# Side-chain variants of a minibinder against a DUF503 protein

An exposed β-strand poses a particular chemical problem. Its backbone offers hydrogen bonds to a partner strand, but water can satisfy those groups too, so a binder must also complement the mixture of greasy, polar and charged side chains around it. The site here is such a strand, together with a neighbouring helix, on a bacterial DUF503 domain-containing protein.

Target sequence: MLVGTLRVELLITDAFSLKEKRFILKSIKDKLRHRYNCSIAEIDYQDKWQHSVLGVALVSNDRRFIDAVIQKVLRTILEDHRIEVIDQLIEIF

Starting minibinder, 73 residues: GTYRLAWEDDGSTYALTLTEMAPDFFHADVVREDKDGNIRVVIFYVWRRPGETLRDLALRVRDKIVRHVRANQ

This is the structural model for those sequences.
């Protein structure tokens, strides 16, 4: 059994309230859940307007499948104009 | 092109491969094997800074990984 994770640290420079941040993050999380079979949640900075860490996880017995899904998730996040990715880290174990 | 760096820290061995994906933009692949033979792979993307050699970047990546591992002990 292999577990793949992605940790992405985000700046949301256009958010000026927690409500605005949550709306943007919900939009991103919903999009990712609709496209990919993965678990996704905000895992840090829940109380900051312009800062967040998203965590993504999936299980498989095929490392290439994990790699492919995580790369697609990361690309989707990187392409969103409302956010800036300031750090990202993938682990497979 | 690729650049490789290997090191040991606290009984674990590490093998970094840096691959240039675009000008100054790199894929970092770090394979860690611990004392018990367990394998973990850490992957991330990083920009080379102005004036930084590939060796400078590889050493900065090593420092990031060592800090990450020690913070999770």
């Amino acid at each position: 059994m292999l577990v793949g994770t992605l940790r992405v640290e985000l700046l949301i420079t256009d958010a000026f309230s927690l409500k605005e941040k949550r709306f943007i993050l919900k939009s991103i999380k919903d999009k990712l859940r609709h496209r990919y079979n993965c678990s996704i949640a905000e895992i840090d900075y829940q109380d900051k307007w312009q800062h967040s860490v998203l965590g993504v996880a999936l299980v498989s017995n095929d490392r290439r499948f994990i790699d492919a899904v995580i790369q697609k998730v990361l690309r989707t996040i990187l392409e969103d104009h409302r956010i800036e990715v300031i750090d990202q880290l993938i682990e497979i174990f | 092109g690729t650049y490789r760096l290997a090191w040991e820290d606290d009984g674990s061995t590490y093998a970094l491969t840096l691959t240039e994906m675009a000008p100054d933009f790199f894929h970092a692949d770090v394979v860690r094997e611990d004392k018990d033979g367990n394998i973990r792979v850490v992957i991330f993307y990083v920009w080379r800074r102005p004036g930084e050699t590939l060796r400078d970047l590889a050493l900065r990546v090593r420092d990031k990984i060592v800090r990450h591992v020690r913070a999770n002990q």

Every structure and outcome described here is a computational prediction, and none is measured.

In the starting model, the binder's fourth strand pairs with the target strand running from Asp87 to Phe93. Binder Val41 and Ile43 make backbone hydrogen bonds with target Ile92 and Ile90, respectively, and binder Tyr45 reaches Gln71 and Leu74 on the target helix. From the binder's own helix, Lys64 pairs with target Asp87 and His68 rests against target Leu89. Each trial makes one replacement in the current lead, the best design so far.

## 1. Ile43Ser

Ile43Ser is predicted to give a worse binder. In the current lead, Ile43 sits within the pairing strand and meets target Ile90 through both backbone and side chain. With serine, the model finds no reliable placement for the binder. A small polar group probably cannot supply the hydrophobic contact that supports the pairing. Ile43 stays.

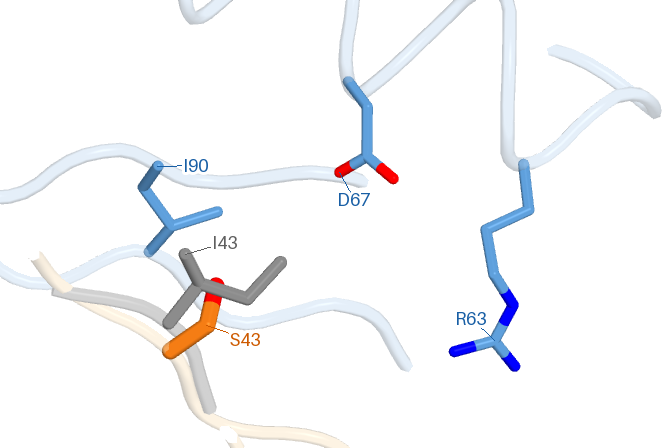
Ile43Ser near target Arg63, Asp67 and Ile90, with the old side chain in gray, the new one in orange and target residues in blue. The close-ups each come from a single predicted structure, whose polar contacts are dashed; some don't hold up in repeat predictions, and the text doesn't count them.

## 2. Ile43Gly

With Ile43Gly, predicted target engagement is greatly reduced relative to the current lead. Again the complex has no dependable geometry. Glycine leaves no side chain to cover target Ile90, and its flexible backbone is poorly suited to a β-strand, which may explain why the penalty exceeds that of serine. The starting design remains the lead.

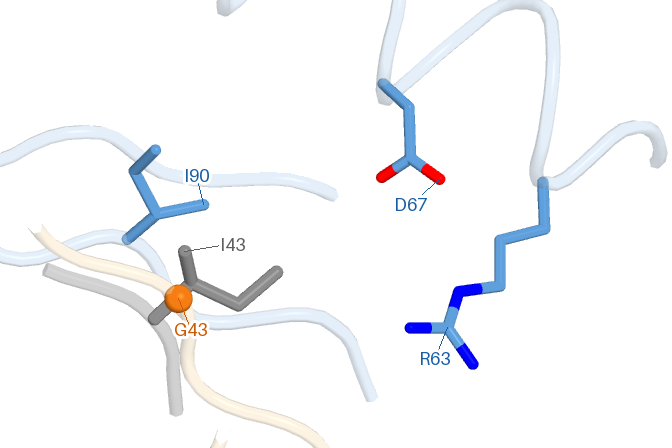
Ile43Gly laid onto the earlier design's pose, with target Arg63, Asp67 and Ile90.

## 3. Val42Leu

The Val42Leu variant has a predicted affinity about level with the current lead. Both side chains project from the pairing strand to lie against target Leu89 and Glu91. Binder His68 gains a contact with target Glu91, without evident benefit. A slightly longer aliphatic group seems to do the same job as valine, and it is not adopted.

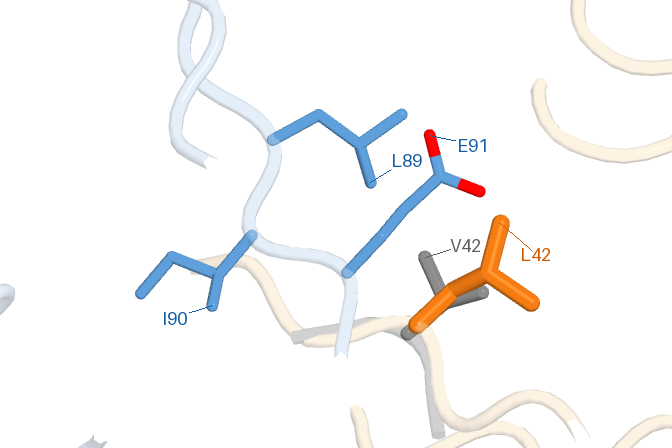
Val42Leu beside target Leu89, Ile90 and Glu91.

## 4. Val42Tyr

Owing to Val42Tyr, the complex is predicted to strengthen. Valine touches target Leu89 and Glu91, whereas tyrosine holds only the Glu91 contact in this model, so the contacts alone do not explain the gain. A flat ring with a polar tip may suit the glutamate, which has a nonpolar stem and a charged end. Tyr42 is carried forward.

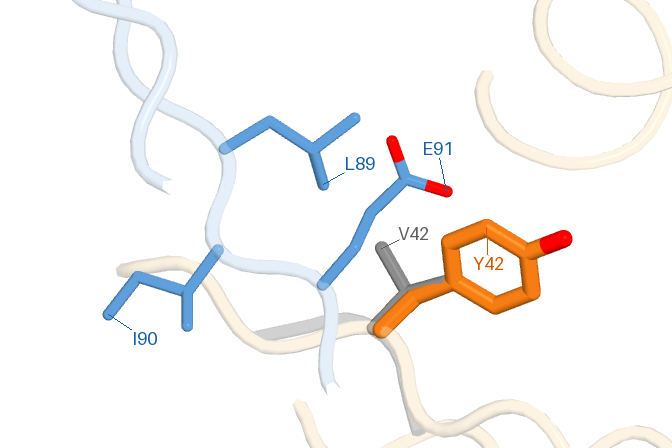
Val42Tyr beside target Leu89, Ile90 and Glu91.

## 5. His27Arg

Taken on its own, His27Arg appears to favor binding in the prediction. His27, on the binder's third strand, has no consistent contact with the target. Arginine forms a salt bridge with Asp67 on the target helix, and binder Tyr42 now also touches target Leu89. Longer reach and a dependable positive charge probably let this position join the interface. Arg27 enters the current lead.

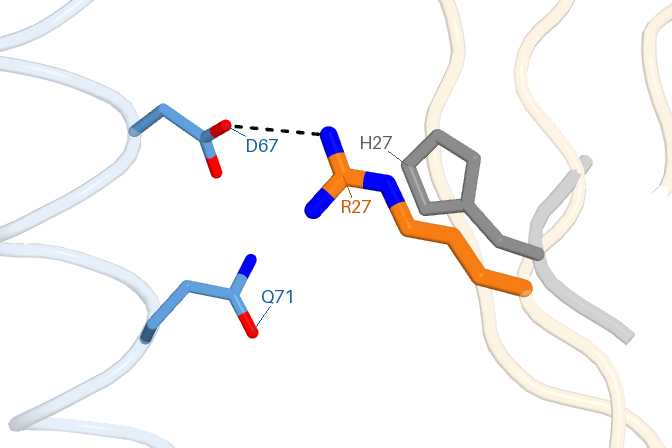
His27Arg with target Asp67 and Gln71.

## 6. Tyr45Phe

No real effect on affinity is expected from Tyr45Phe. Removing the hydroxyl from this pairing-strand residue ends its hydrogen bond to target Gln71, and binder His68 loses contact with target Glu91. The ring still nestles against target Gln71, Leu74 and Gln88, and the backbone hydrogen bond to Gln88 survives. This suggests that the ring matters more than the hydroxyl. The current lead keeps Tyr45.

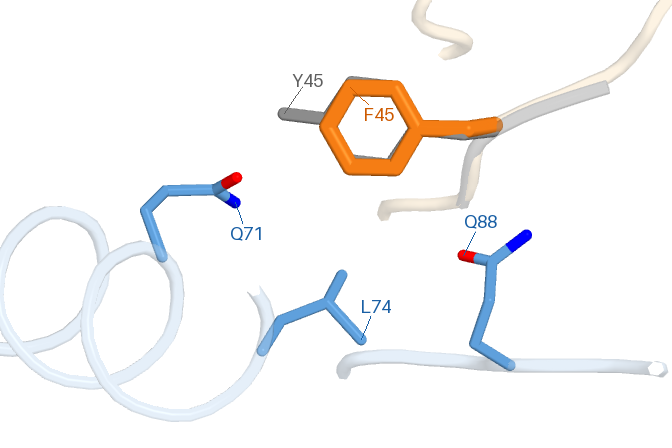
Tyr45Phe among target Gln71, Leu74 and Gln88.

## 7. Ile39Met

Ile39Met is modelled as a probably neutral change. Ile39 lies early in the binder's fourth strand and only grazes target Ile92 and Phe93. Methionine brushes Phe93 alone. With so little contact either way, exchanging a branched chain for a flexible one seems to matter little, and Ile39 is retained.

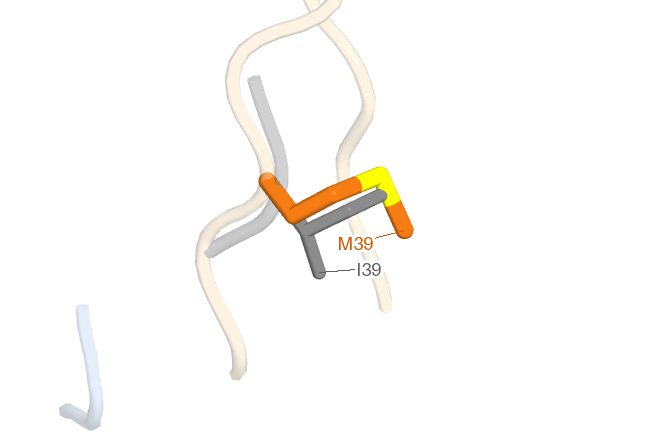
Ile39Met, with no target residue close enough to be drawn.

## 8. Tyr42Leu

Tyr42Leu reduces computed target engagement relative to the current lead. Leucine reaches target Leu89 and Glu91 just as tyrosine does, while binder His68 loses contact with Glu91. That same loss carries no clear cost in trial 6, so the missing phenol group is the likelier cause. This agrees with leucine merely matching valine earlier. Tyr42 stays.

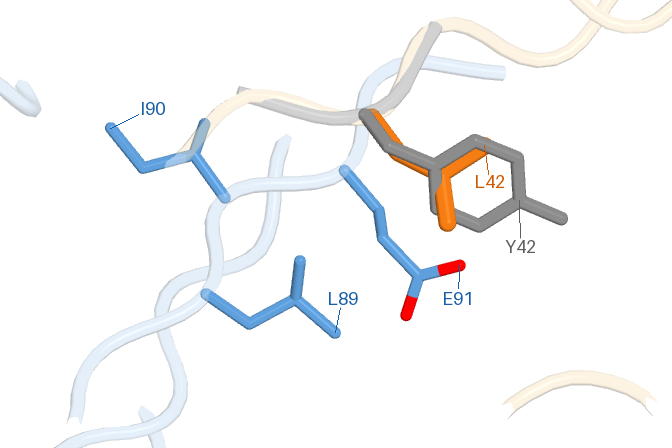
Tyr42Leu beside target Leu89, Ile90 and Glu91.

## 9. Arg40Tyr

The Arg40Tyr variant has lower predicted affinity than the current lead. In the lead, Arg40 on the pairing strand forms a salt bridge with target Glu91 and leans against target Phe93. Tyrosine preserves the Phe93 contact but cannot form the ion pair, and binder Tyr42 loses touch with target Leu89. An aromatic ring apparently does not compensate for the missing charge. Arg40 is kept.

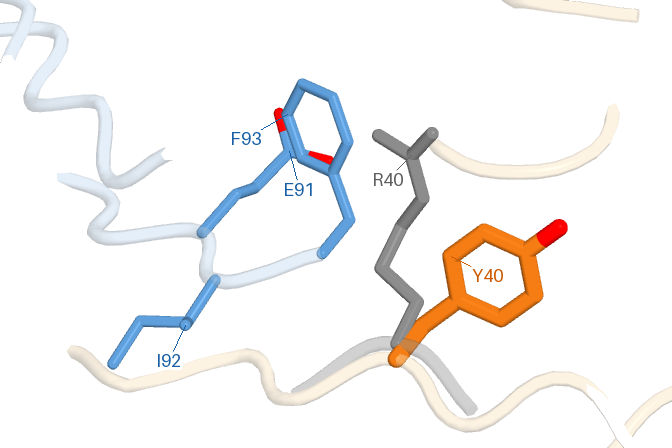
Arg40Tyr with target Glu91, Ile92 and Phe93.

## 10. Phe44Glu

With Phe44Glu, the modelled complex holds about as well as before. On the pairing strand, Phe44 lies against target Gln88 and Leu89. Glutamate gives up those contacts and brings a negative charge near target Asp87, while binder Tyr45 loses its packing against Gln88. However, binder Lys64 gains a hydrogen bond to the backbone of target Gln88. These effects may offset one another, or the phenyl ring may contribute little. The replacement is not adopted.

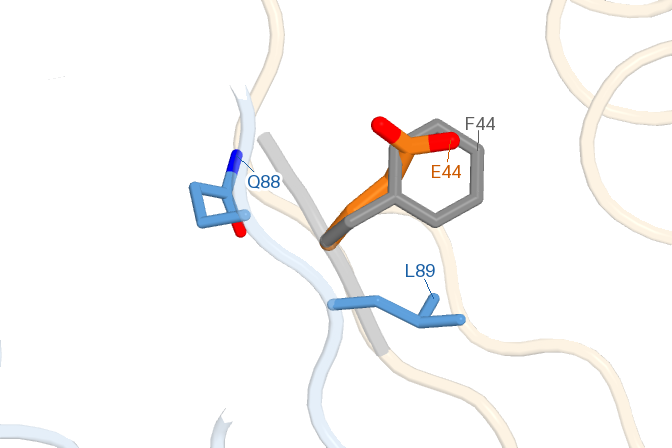
Phe44Glu with target Gln88 and Leu89.

## 11. Tyr42Trp

By itself, Tyr42Trp is predicted to disfavor binding. Tryptophan retains the contacts with target Leu89 and Glu91, although binder His68 no longer touches Glu91. Aromatic character alone therefore seems insufficient at this position. The bulkier indole may fit less comfortably than a phenol, though the contacts do not establish this. The current lead is unchanged.

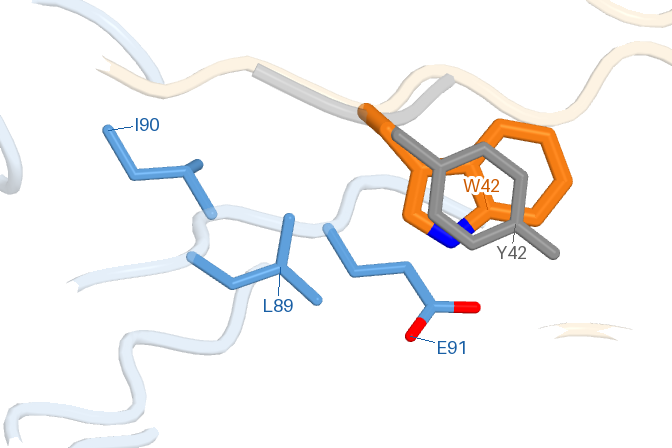
Tyr42Trp beside target Leu89, Ile90 and Glu91.

## 12. Ile39Val

The expected effect of Ile39Val on affinity is negligible. Valine is one carbon smaller and, like isoleucine, only skims target Ile92 and Phe93. Together with the methionine result, this suggests a peripheral position that tolerates several hydrophobic shapes. Ile39 remains.

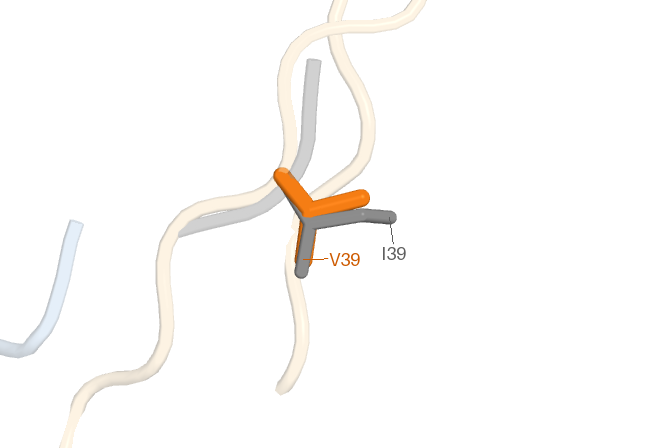
Ile39Val, with no target residue near enough to appear.

## 13. Val41Met

Val41Met is probably a neutral change, according to the prediction. In the current lead, Val41 engages the target through backbone hydrogen bonding with Ile92. Methionine preserves this and adds a side-chain contact with Arg63 on the target helix. The cost of ordering a flexible chain may cancel any benefit from that contact. Val41 is retained.

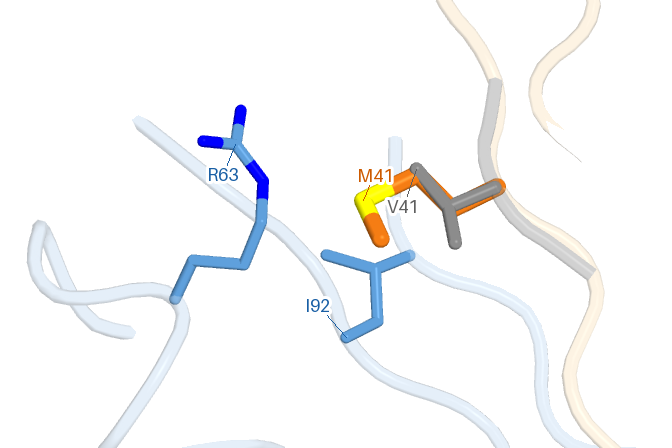
Val41Met with target Arg63 and Ile92.

## 14. Tyr42Met

With Tyr42Met, modelled target engagement falls relative to the current lead. Methionine still touches target Glu91 but loses target Leu89. That loss is unlikely to be the whole explanation, since leucine and tryptophan keep the contact and also fall short. The series points instead to tyrosine's combination of ring size and polarity. Tyr42 stays.

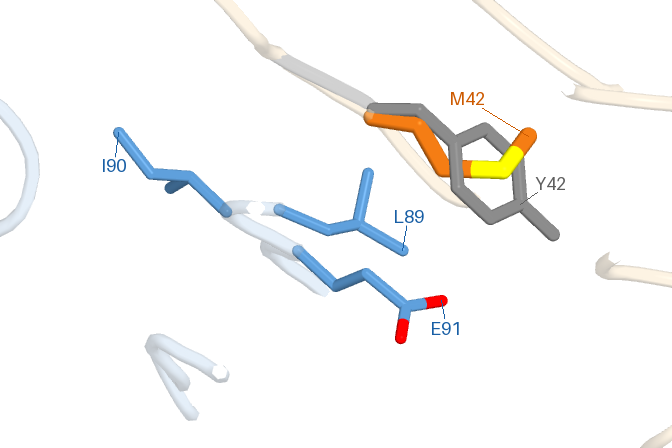
Tyr42Met beside target Leu89, Ile90 and Glu91.

## 15. Arg40Met

The Arg40Met variant shows decreased computed affinity against the current lead. Methionine resembles the nonpolar stem of arginine and still rests on target Phe93. The salt bridge with target Glu91 disappears, as does the contact between binder Tyr42 and target Leu89. Tyrosine at position 40 behaves the same way, which supports the inference that the positive charge matters here. Arg40 is kept.

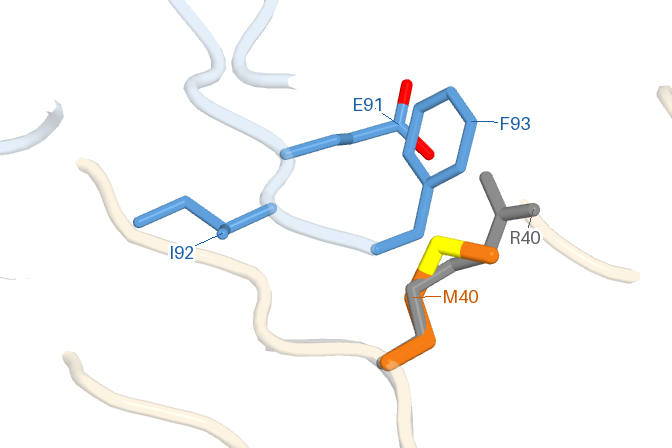
Arg40Met with target Glu91, Ile92 and Phe93.

## 16. Ile65Met

Owing to Ile65Met, the complex is expected to weaken. Ile65, on the binder helix, has only a glancing contact with target Leu89, and methionine has no persistent contact at all. Elsewhere, binder Phe44 loses target Gln88 and binder His68 loses target Glu91. The effect may be indirect, with isoleucine helping to seat the helix against the binder's own sheet. Ile65 remains.

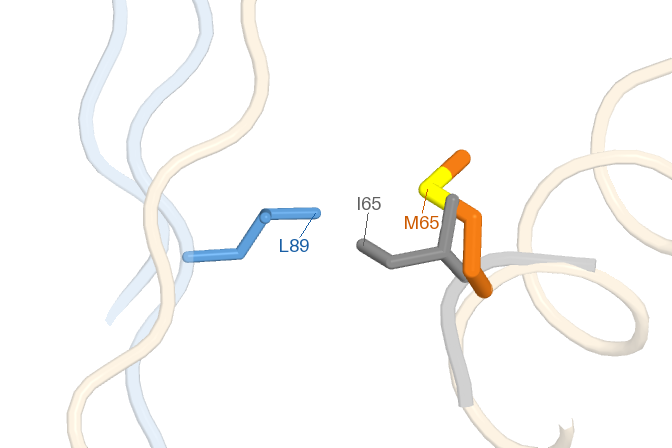
Ile65Met near target Leu89.

## 17. Phe44Thr

Taken alone, Phe44Thr is predicted to favor binding. The ring's contacts with target Gln88 and Leu89 give way to hydrogen bonds from threonine to the backbone and side chain of Gln88. Binder Lys64 also gains a hydrogen bond to that backbone.

Glutamate allows the same Lys64 bond without an overall gain. Threonine's advantage therefore plausibly comes from its own hydrogen bonds, its preference for β-strands and the absence of a negative charge beside target Asp87. Thr44 is carried forward.

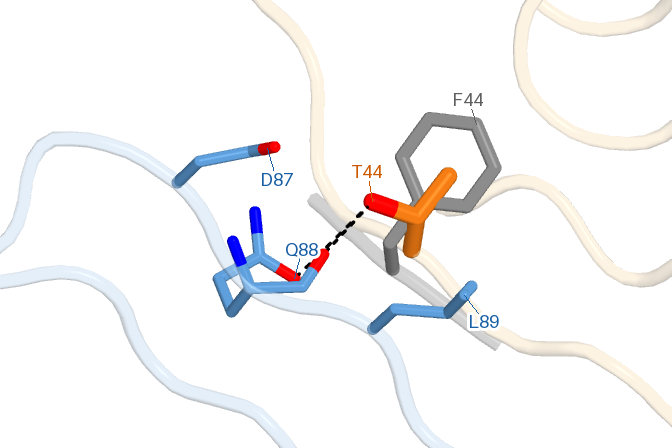
Phe44Thr with target Asp87, Gln88 and Leu89.

## 18. Lys64Asn

The predicted effect of Lys64Asn on affinity is detrimental. Lysine extends from the binder helix to form a salt bridge with target Asp87 and a hydrogen bond to the backbone of target Gln88. Asparagine makes no lasting contact with the target, probably because it is both shorter and uncharged. Lys64 stays.

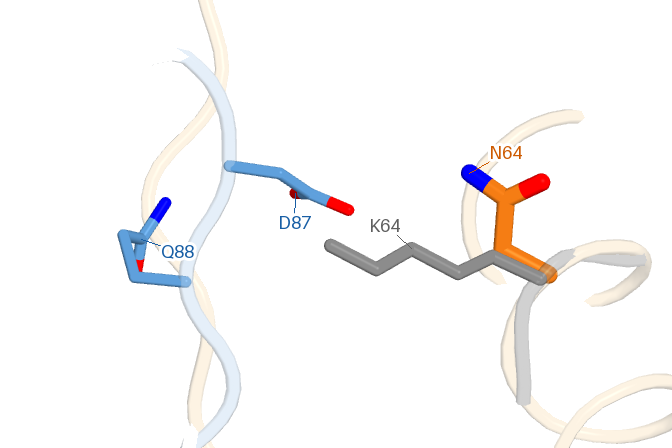
Lys64Asn with target Asp87 and Gln88.

## The resulting design

The best design overall is the lead from trial 17, which carries His27Arg, Val42Tyr and Phe44Thr. It ranks far above the starting design, and its interface is predicted with confidence.

Final sequence: GTYRLAWEDDGSTYALTLTEMAPDFFRADVVREDKDGNIRVYITYVWRRPGETLRDLALRVRDKIVRHVRANQ

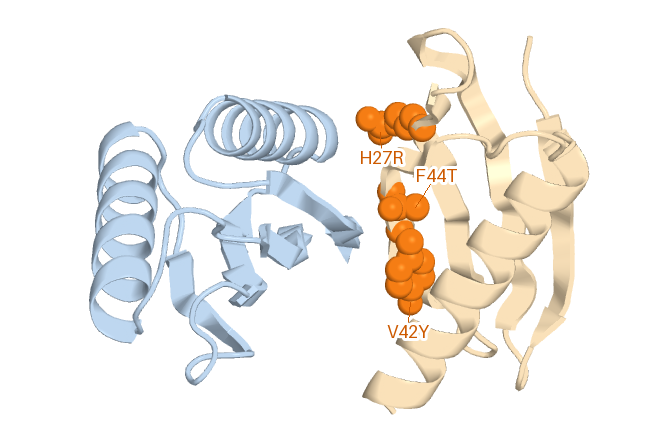
The whole final complex, with the target in pale blue, the binder in pale orange and the side chains that differ from the start as orange spheres.

## What this target wants from a binder

The predictions favor a binder strand that pairs with the target backbone, using binder positions 41, 43 and 45 against target Ile92, Ile90 and Gln88. Along that strand, they favor hydrophobic isoleucine at 43 against target Ile90, tyrosine at 42 against target Glu91, and a small, hydrogen-bonding threonine at 44 beside target Gln88. Either tyrosine or phenylalanine serves at 45, where the ring meets target Gln71 and Leu74. Binder positions 39 and 41 tolerate the hydrophobic alternatives tried.

Around this core, the models prefer long, positively charged side chains opposite the target's acids: binder Arg27 with target Asp67, binder Arg40 with target Glu91, and binder Lys64 with target Asp87. On the binder helix, isoleucine is preferred to methionine at 65 despite its slight contact. Binder His68 lies against target Leu89 and hydrogen-bonds to target Glu91 in the final model, although no trial tests it directly.

The predictions argue against serine or glycine at binder position 43, against uncharged replacements at 40 and 64, and against exchanging Tyr42 for an aliphatic residue or the larger tryptophan.